# Substitutions in a minibinder against an acyl-[acyl-carrier-protein] thioesterase

The target is an acyl-[acyl-carrier-protein] thioesterase from Lachnospiraceae.

Target sequence: MYEMKARIRYSEVGVDGKLMLSTLVNYFQDCSTFQSEDLGVGVQHLKEQHGAWLMNFWQIQVSRYPELCEEVKVITIPYEFDRFYGKRNFAMLDASGRYLAKANSLWFYFDTERARPVRVPQCEKDAYGTEERLDMNYTEERKLVLPEQMEALAPFPVQRVHLDTNGHVNNGQYVRMAEEFLPADDAIRELRVEYRTAAHLGDTIYPRRGTVTDGDGAWTVLALCDADGQPYVTLKVQ

Starting binder sequence: YFDEWIKKSFDPEMLRFLKRVLDFGKKNGMTYKELVKYLSSLADELEEDPTEENKKLVEKIYKSIVYIQLEYL

Folding the sequences together gives this model.
């Protein structure tokens, strides 16, 4: 388990003075990045190994969005390695140690020279190790179901602010883009995201929105698509 | 990345191989999880005798496993 302490910053809250959902995702990604760097399997190590961990899926459940200046703790727990993927939890806790949010995530290991999935190297498994996963309501849905009818929304371009150090749209920035088309963040208690294709500077994103109803109730579904209607990312919220 | 890899790596021969894998699982009443476990064990056996033919077959098996994990699991 790796943990970091933080105080919610002015740039990280929305108009309601509460942490934005996209910034919660950034905290989780930063926590895992710091763990990787401290273990010696971070950015420089991956470049030397010609490897990358690529996010495929998030499930994020939020009990409460922390407020500006609130002190929080962020944790990450690698809990499973398969031949081609790894799974890890994230959580955010308040100063009293109460859970504000819990997350599950699925990552595939890629060879960056051949642009394909490869076996997770033993050095990755040895560096992270595994611990018991968090207690949360794990979904069995990883492939997000799209409604038959979806509303086309106003297209927008990928801009420099959206890019990470690899020149790709940051996983959290897809959530930031999506927030413009979803219910207000403080009404969102669960987010699921499926990442499919990387968007790049100058690409145009064509959002499509609909509703799906299942045993857990109604979900707002958003697909951020290319010009051919293929999703970069699919999101659903409740 | 994922869809780009599928488009690039699944030529008609690979698609036919994937279809045979999926049909095999269906004929034997396997869930996708059971099929992945079976394929993983088969790849492990082939890796114990790494002829050029077995290496190529392992590569196709690995592509099938990851495809199933991305598309059906």
């Amino acid at each position: 388990m790796y943990e970091m302490k933080a105080r919610i910053r002015y740039s990280e809250v929305g108009v309601d003075g509460k942490l934005m959902l996209s910034t919660l995702v950034n905290y989780f990604q930063d926590c895992s990045t710091f763990q990787s760097e401290d273990l010696g399997v971070g950015v420089q190590h991956l470049k030397e190994q010609h490897g990358a961990w690529l996010m495929n899926f998030w499930q994020i459940q939020v009990s409460r969005y922390p407020e500006l200046c609130e002190e929080v703790k962020v944790i990450t727990i690698p809990y499973e390695f398969d031949r081609f993927y790894g799974k890890r939890n994230f959580a955010m806790l308040d100063a009293s140690g109460r859970y504000l949010a819990k997350a599950n995530s699925l990552w595939f290991y890629f060879d960056t020279e051949r642009a394909r999935p490869v076996r997770v190297p033993q050095c990755e498994k040895d560096a992270y190790g595994t611990e018991e996963r968090l207690d949360m309501n794990y979904t069995e849905e990883r492939k997000l179901v799209l409604p038959e009818q979806m509303e086309a929304l106003a297209p927008f371009p990928v801009q420099r602010v959206h890019l990470d150090t690899n020149g790709h749209v940051n996983n959290g920035q897809y959530v930031r883009m999506a927030e413009e088309f979803l219910p207000a963040d403080d009404a969102i208690r669960e987010l699921r995201v499926e990442y499919r294709t990387a968007a790049h500077l100058g690409d145009t994103i064509y959002p499509r929105r609909g509703t799906v109803t299942d045993g857990d109730g109604a979900w707002t579904v958003l697909a951020l698509c290319d010009a051919d209607g293929q999703p970069y990312v699919t999101l659903k919220v409740q | 990345y994922f869809d780009e890899w599928i488009k690039k790596s699944f030529d008609p021969e690979m698609l036919r191989f994937l279809k045979r894998v999926l049909d095999f699982g269906k004929k034997n009443g396997m869930t996708y999880k059971e099929l992945v476990k079976y394929l993983s064990s088969l790849a492990d056996e082939l890796e114990e005798d790494p002829t050029e033919e077995n290496k190529k077959l392992v590569e196709k098996i690995y592509k099938s496993i990851v495809y199933i994990q991305l598309e059906y699991l």

All structures here are computer models, and the effects on binding are predicted from those models rather than measured.

1. The first mutant changes the binder's aspartate 3 to tyrosine and tryptophan 5 to leucine in helix 1, and leucine 70 to phenylalanine in helix 4. This is expected to hurt badly. In the parent sequence, Asp3 forms a salt bridge with target Arg196, Trp5 lies against target Arg116 and Pro117, and Leu70 meets target Phe108. The mutant cannot be placed reliably on the target, so its contacts are unknown and no single substitution can be blamed.

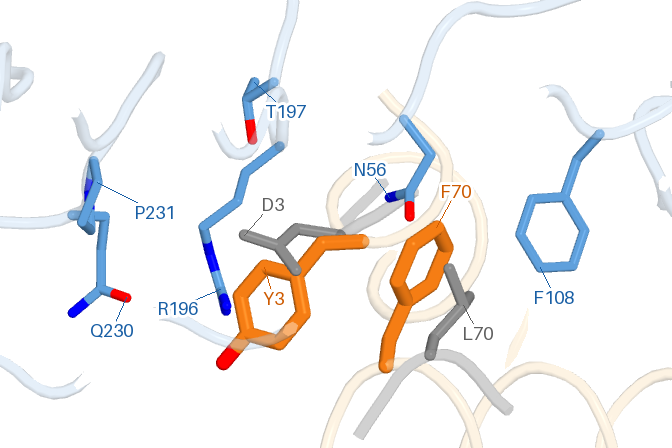
Binder substitutions leucine 70 to phenylalanine and aspartate 3 to tyrosine, with old side chains gray, new ones orange, and target residues including Phe108 and Arg196 blue. Here and below, any dashes link polar atoms that lie close in one sampled model; only those that persist from model to model count as bonds in the text.

2. Shortening glutamine 69 to asparagine in helix 4 is expected to hurt. Asn69 still rests on target Tyr85 and Phe108 and makes a backbone hydrogen bond to target Arg142, but the hydrogen bond to target Asp82 is gone. The shorter amide probably cannot reach it.

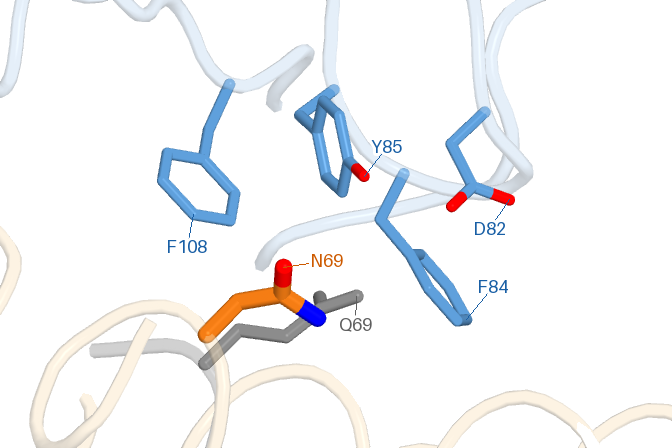
Glutamine 69 to asparagine, with target Asp82, Tyr85 and Phe108.

3. This mutant pairs lysine 8 to arginine in helix 1 with leucine 73 to methionine at the C terminus. It is expected to help, and becomes the parent sequence. Lys8 has no lasting contact with the target, whereas Arg8 hydrogen-bonds to the backbone of target Ala115. Met73 only grazes target Arg142, to which Leu73 makes a backbone hydrogen bond. The arginine's new bond is a plausible explanation, but neither substitution is tested alone.

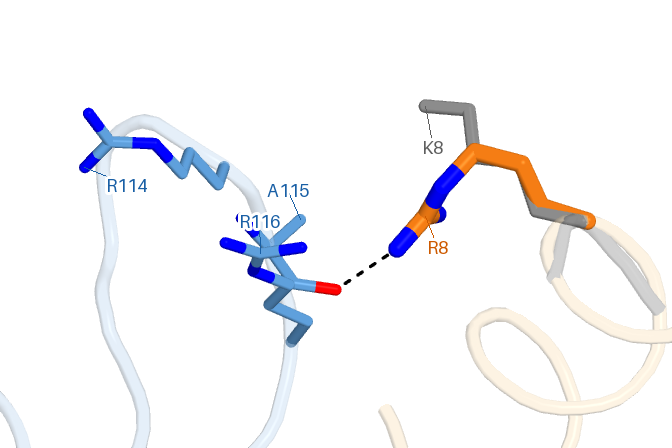
Lysine 8 to arginine, with target Arg114, Ala115 and Arg116.

4. Phenylalanine 2 to valine in helix 1 comes with tyrosine 62 to leucine and leucine 70 to glutamate in helix 4. The combination is expected to hurt severely. The parent's Phe2 nestles among target Leu54, Met55, Asn56, Phe108 and Phe110, Tyr62 hydrogen-bonds to target Arg83 and Arg119, and Leu70 covers target Phe108. Hydrophobic bulk and hydrogen-bonding capacity are both removed from these sites, but with no dependable model of the complex their effects cannot be traced.

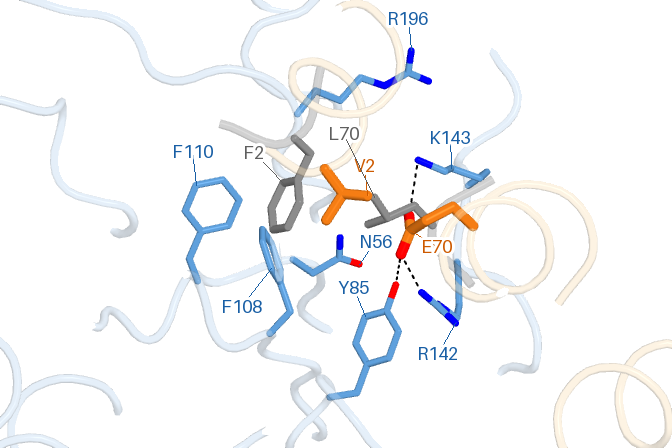
Phenylalanine 2 to valine and leucine 70 to glutamate, with target Asn56, Phe108 and Phe110.

5. On its own, tyrosine 62 to aspartate is expected to help, and it is carried forward. Asp62 gives up the tyrosine's contacts with target Arg83 but stays against target Phe84 and turns the hydrogen bond with target Arg119 into a salt bridge. Binder Ser40 meanwhile gains hydrogen bonds to Arg83. A negative charge seems to suit this arginine-rich patch better than a neutral hydroxyl.

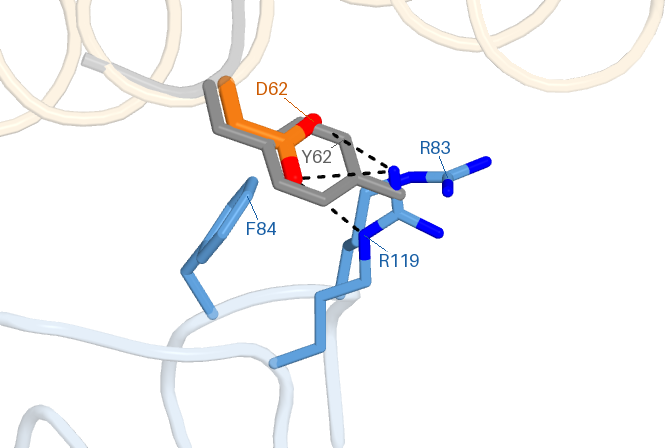
Tyrosine 62 to aspartate, with target Arg83, Phe84 and Arg119.

6. Leucine 70 to glutamate, now tried alone, is expected to hurt a great deal. Glu70 trades the leucine's packing against target Phe108 for a hydrogen bond to target Asn56, and binder Phe2 loses contact with target Leu54, Met55 and Asn56. A carboxylate is costly to strip of water, and here it also appears to unsettle the neighbouring hydrophobic cluster.

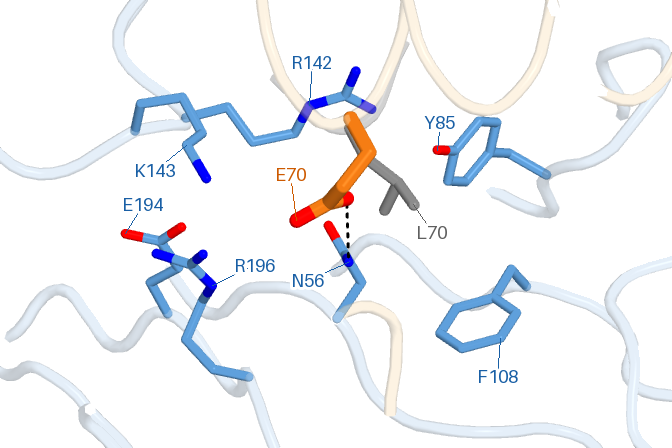
Leucine 70 to glutamate, with target Asn56, Tyr85 and Phe108.

7. Changing aspartate 3 to glutamate, along with isoleucine 65 to arginine in helix 4, is expected to hurt badly. Glu3 keeps the backbone hydrogen bond and salt bridge to target Arg196 but no longer packs against it. Arg65 stays on target Phe84 and pairs with target Asp82, yet brings its positive charge close to target Arg83. Binder Ser40 loses a hydrogen bond to Arg83, and binder Tyr1 leaves target Ala198. Repulsion, looser packing or both could be responsible.

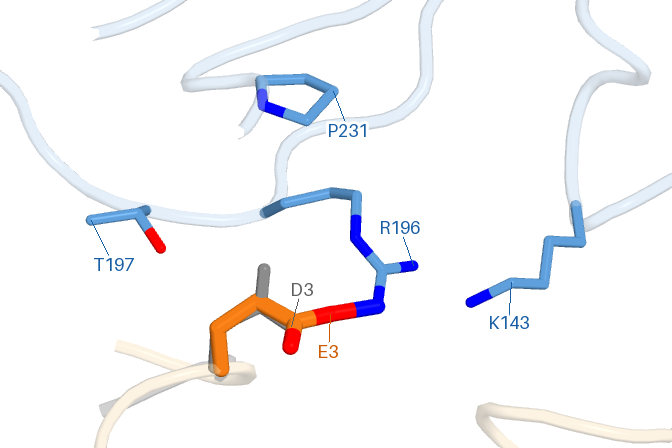
Aspartate 3 to glutamate, with target Lys143, Arg196 and Thr197.

8. At the N terminus, tyrosine 1 to leucine is expected to make little difference, so the parent sequence stands. Leu1 loses the ring's contacts with target His168 and Ala198, while keeping the packing against target Leu54 and Phe110 and the backbone hydrogen bond to target Arg196. A moderately sized hydrophobic side chain appears to be enough here.

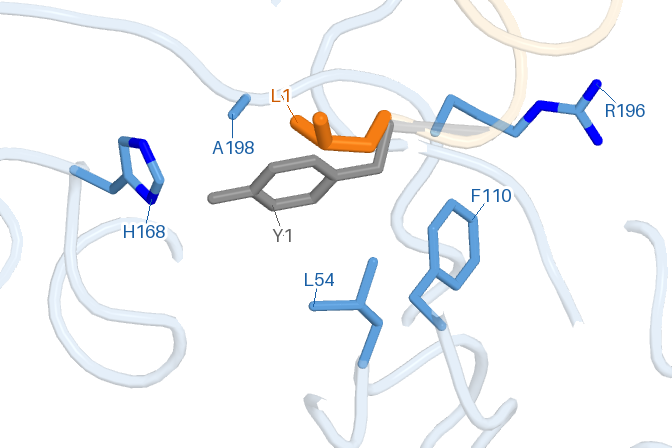
Tyrosine 1 to leucine, with target Leu54, Phe110 and His168.

9. The next mutant combines tyrosine 1 to methionine, serine 40 to lysine in helix 3, and glutamate 59 to aspartate in helix 4. Together they are expected to help, and all enter the parent sequence. Met1 makes the same contacts as Leu1. Lys40 retains the backbone hydrogen bond to target Arg83, packs against it in place of the serine's side-chain bond, and adds a salt bridge to target Asp82. Asp59 preserves the salt bridge to target Arg116, although binder Lys63 now sits near that like charge. The new pairing with Asp82 may account for the gain, but it is not isolated.

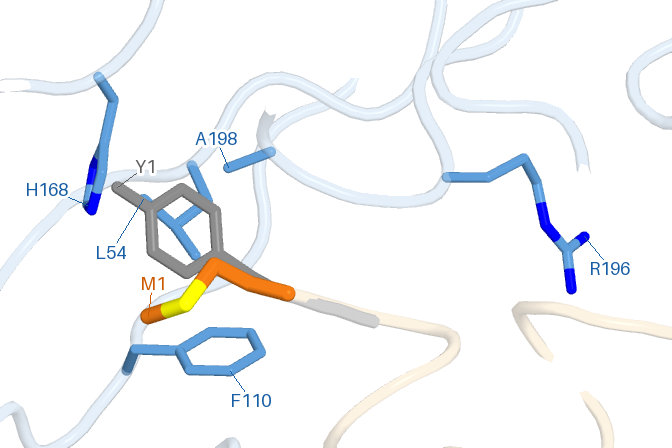
Tyrosine 1 to methionine, with target Leu54, Phe110 and His168.

10. Aspartate 62 to valine is expected to hurt severely. Val62 still touches target Phe84 but cannot pair with target Arg119. Binder Asp44 picks up that arginine, while binder Met1 loses target Phe110 and binder Glu71 loses its salt bridge to target Arg196. Position 62 apparently needs to offer Arg119 a polar partner, as both tyrosine and aspartate do.

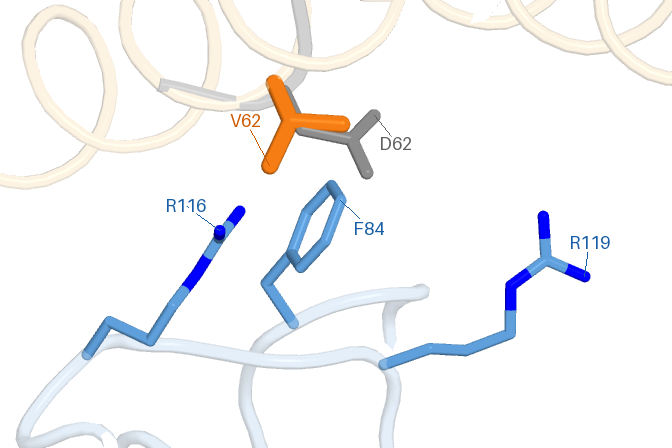
Aspartate 62 to valine, with target Phe84, Arg116 and Arg119.

11. Aspartate 3 to alanine is joined by glutamine 69 to arginine and glutamate 71 to serine, both in helix 4. The set is expected to hurt greatly. Ala3 holds target Arg196 only through the backbone, and Ser71 forfeits the salt bridges to target Lys143 and Arg196. Arg69 keeps its aromatic packing but loses the bond to target Asp82 and approaches the positive target Lys87. Backbone bonds to target Arg142 also disappear. Removing acids and adding a base probably suits this basic surface poorly.

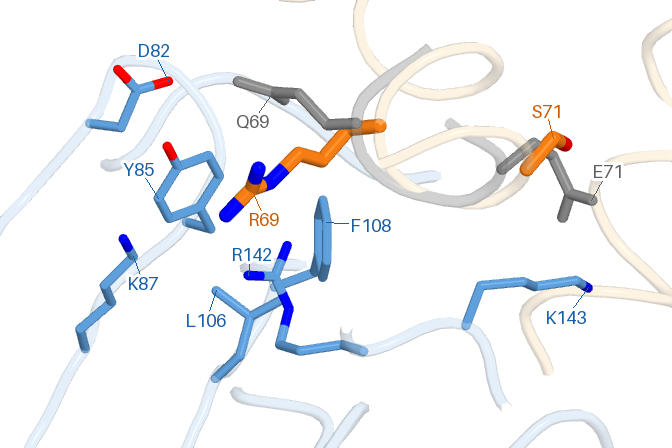
Glutamine 69 to arginine and glutamate 71 to serine, with target Asp82, Tyr85, Lys87 and Lys143.

12. A mutant carrying aspartate 44 to asparagine in helix 3, aspartate 62 to isoleucine and methionine 73 to asparagine is expected to hurt badly. Asn44 reduces a salt bridge with target Arg83 to a hydrogen bond, and binder Lys40 loses hold of the same arginine. Asn73 merely brushes target Glu140 and Arg142, without the earlier backbone bond. Ile62 keeps target Phe84 but loses target Arg119, echoing valine, though the other substitutions may add to the damage.

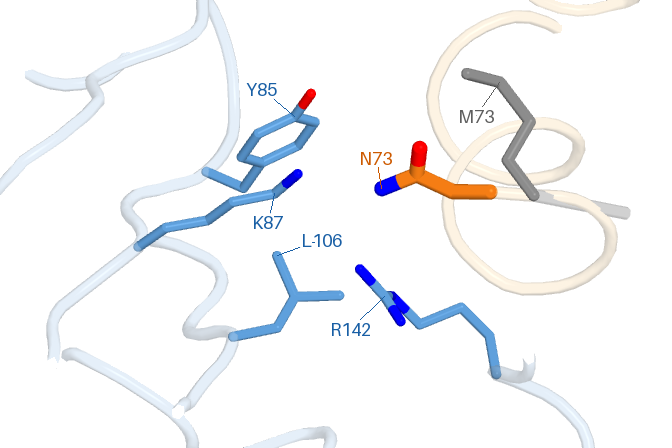
Methionine 73 to asparagine, with target Tyr85, Lys87 and Arg142.

13. Glutamate 71 to aspartate is expected neither to help nor to hurt appreciably, and is not kept. The shorter acid still forms salt bridges with target Lys143 and Arg196, which suggests that the exact length matters little while the charge remains.

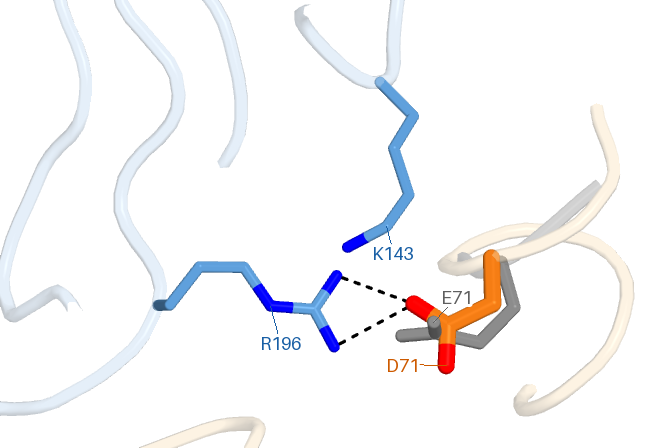
Glutamate 71 to aspartate, with target Lys143 and Arg196.

14. Together, isoleucine 6 to leucine in helix 1, lysine 40 to glutamine and glutamine 69 to arginine are expected to hurt. Position 6 hardly engages the target in either form. Gln40 stays on target Arg83 but loses the salt bridge to target Asp82. This time Arg69 pairs with Asp82 and hydrogen-bonds to target Tyr85, while binder positions 69 and 73 lose their backbone bonds to target Arg142. The new contacts seemingly fail to make up for the old.

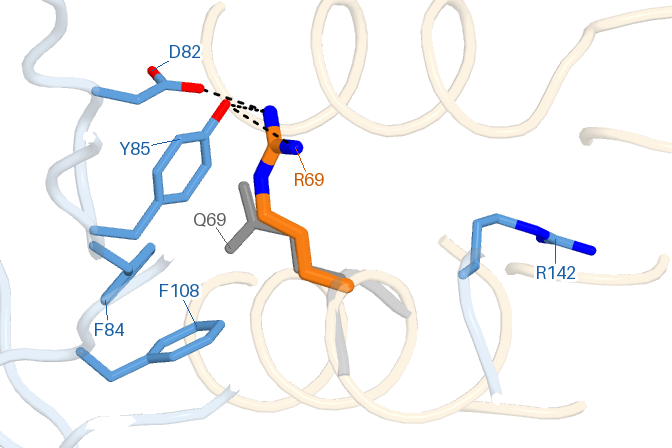
Glutamine 69 to arginine, with target Asp82, Tyr85 and Arg142.

15. Here the substitutions are phenylalanine 2 to isoleucine, glutamate 47 to aspartate in helix 3, and aspartate 62 to glutamate. They are expected to hurt. Both acids keep their salt bridges to target Arg119, and Glu62 also reaches target Arg83. Ile2 retains the backbone bond to target Arg196 but packs only against target Phe110, leaving the rest of the phenylalanine's pocket untouched. That underfilling is the likeliest cause, although this mutant cannot prove it.

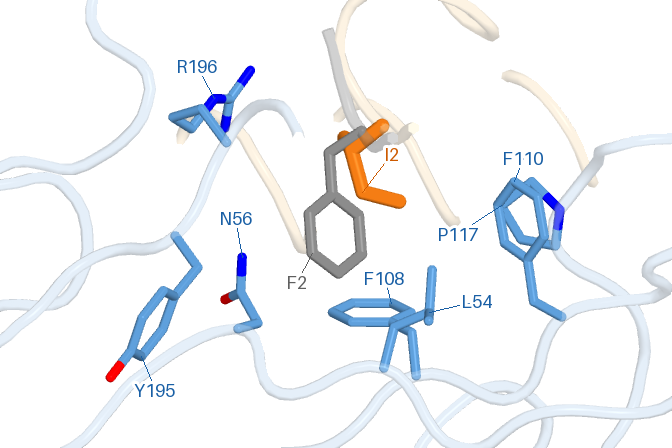
Phenylalanine 2 to isoleucine, with target Leu54, Asn56, Phe108 and Phe110.

16. Combining isoleucine 6 to methionine, aspartate 62 to leucine and glutamate 71 to glutamine is expected to hurt a great deal. Met6 finds no stable partner. Leu62 still touches target Phe84 and Gln71 rests on target Lys143, but the salt bridges at both positions are gone. Binder Met1, Phe2 and Lys40 also lose some contact. Again, neutralizing acids that face the target's basic residues is a plausible cause.

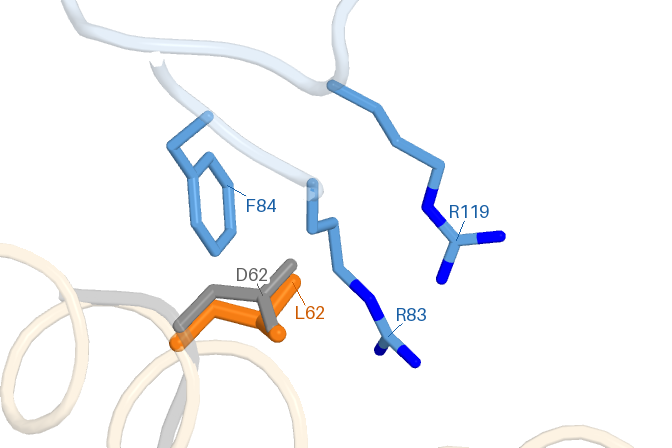
Aspartate 62 to leucine, with target Arg83, Phe84 and Arg119.

17. Valine 66 to isoleucine in helix 4 is expected to leave binding about the same, and the parent sequence keeps valine. Either side chain sits against target Phe84, Phe108 and Pro117, so the site seems to accept the extra carbon without rewarding it.

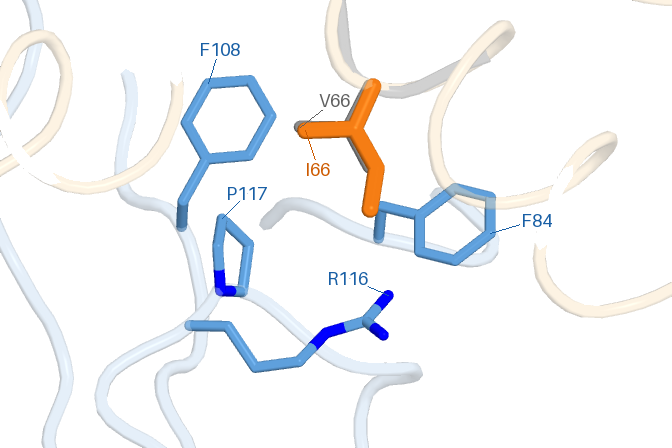
Valine 66 to isoleucine, with target Phe84, Phe108 and Pro117.

18. Glutamate 4 to arginine in helix 1, paired with isoleucine 65 to leucine, is expected to hurt. Where Glu4 only skims target Thr197, Arg4 packs against it and hydrogen-bonds to the backbone of target Ala198. Leu65 meets target Phe84, as isoleucine does. These contacts do not explain the result.

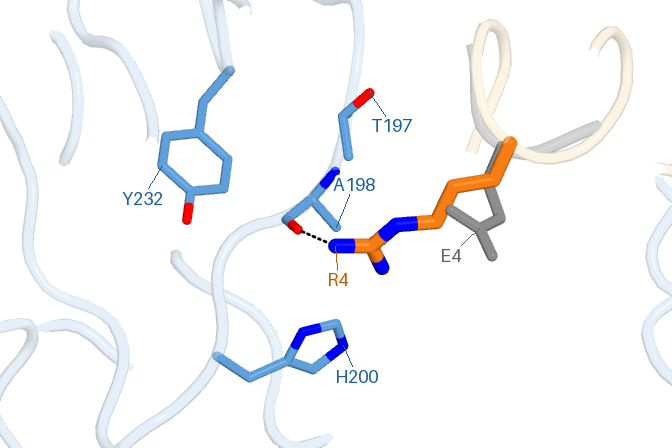
Glutamate 4 to arginine, with target Thr197 and Ala198.

The best design overall is mutant 9, which has a confidently modelled interface and is predicted to bind far better than the starting binder. It carries tyrosine 1 to methionine, lysine 8 to arginine, serine 40 to lysine, glutamate 59 to aspartate, tyrosine 62 to aspartate and leucine 73 to methionine.

Final binder sequence: MFDEWIKRSFDPEMLRFLKRVLDFGKKNGMTYKELVKYLKSLADELEEDPTEENKKLVDKIDKSIVYIQLEYM

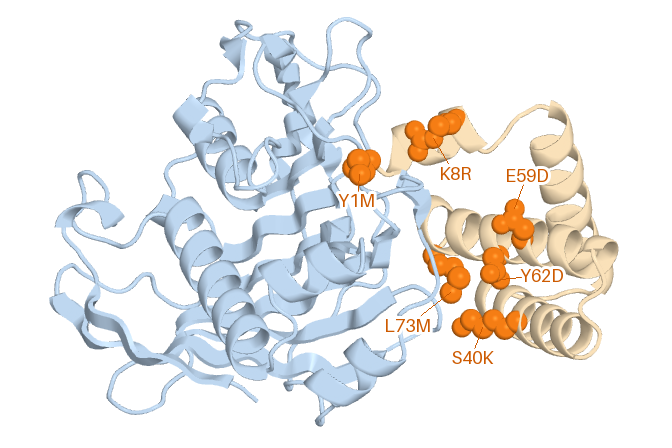
The final complex, with the target pale blue, the binder pale orange, and side chains that differ from the start as orange spheres.

The predictions favor a binder that covers the target's aromatic patch with hydrophobic side chains. Binder Phe2 fills the pocket by target Leu54, Phe108 and Phe110, while binder Ile65, Val66 and Leu70 cover target Phe84, Phe108 and Pro117. Binder position 1 accepts tyrosine, leucine or methionine, and position 66 takes valine or isoleucine. Alongside, the backbone of binder residues 1 to 3 holds target Arg196, and binder Trp5 rests on target Arg116 and Pro117.

Around that core, the predictions favor acids facing the target's basic residues. The clearest case is binder Asp62 opposite target Arg119. Acids at binder positions 3, 44, 47, 59 and 71 also form salt bridges, with either length serving at 71. Glutamine is preferred to asparagine at binder position 69, while binder Arg8 and Lys40 have support only in combinations. The changes most clearly to avoid in the binder are an aliphatic residue at 62 and an acid at 70. Mutants with several substitutions also caution against shrinking Phe2 or removing the negative charge at 3 or 71.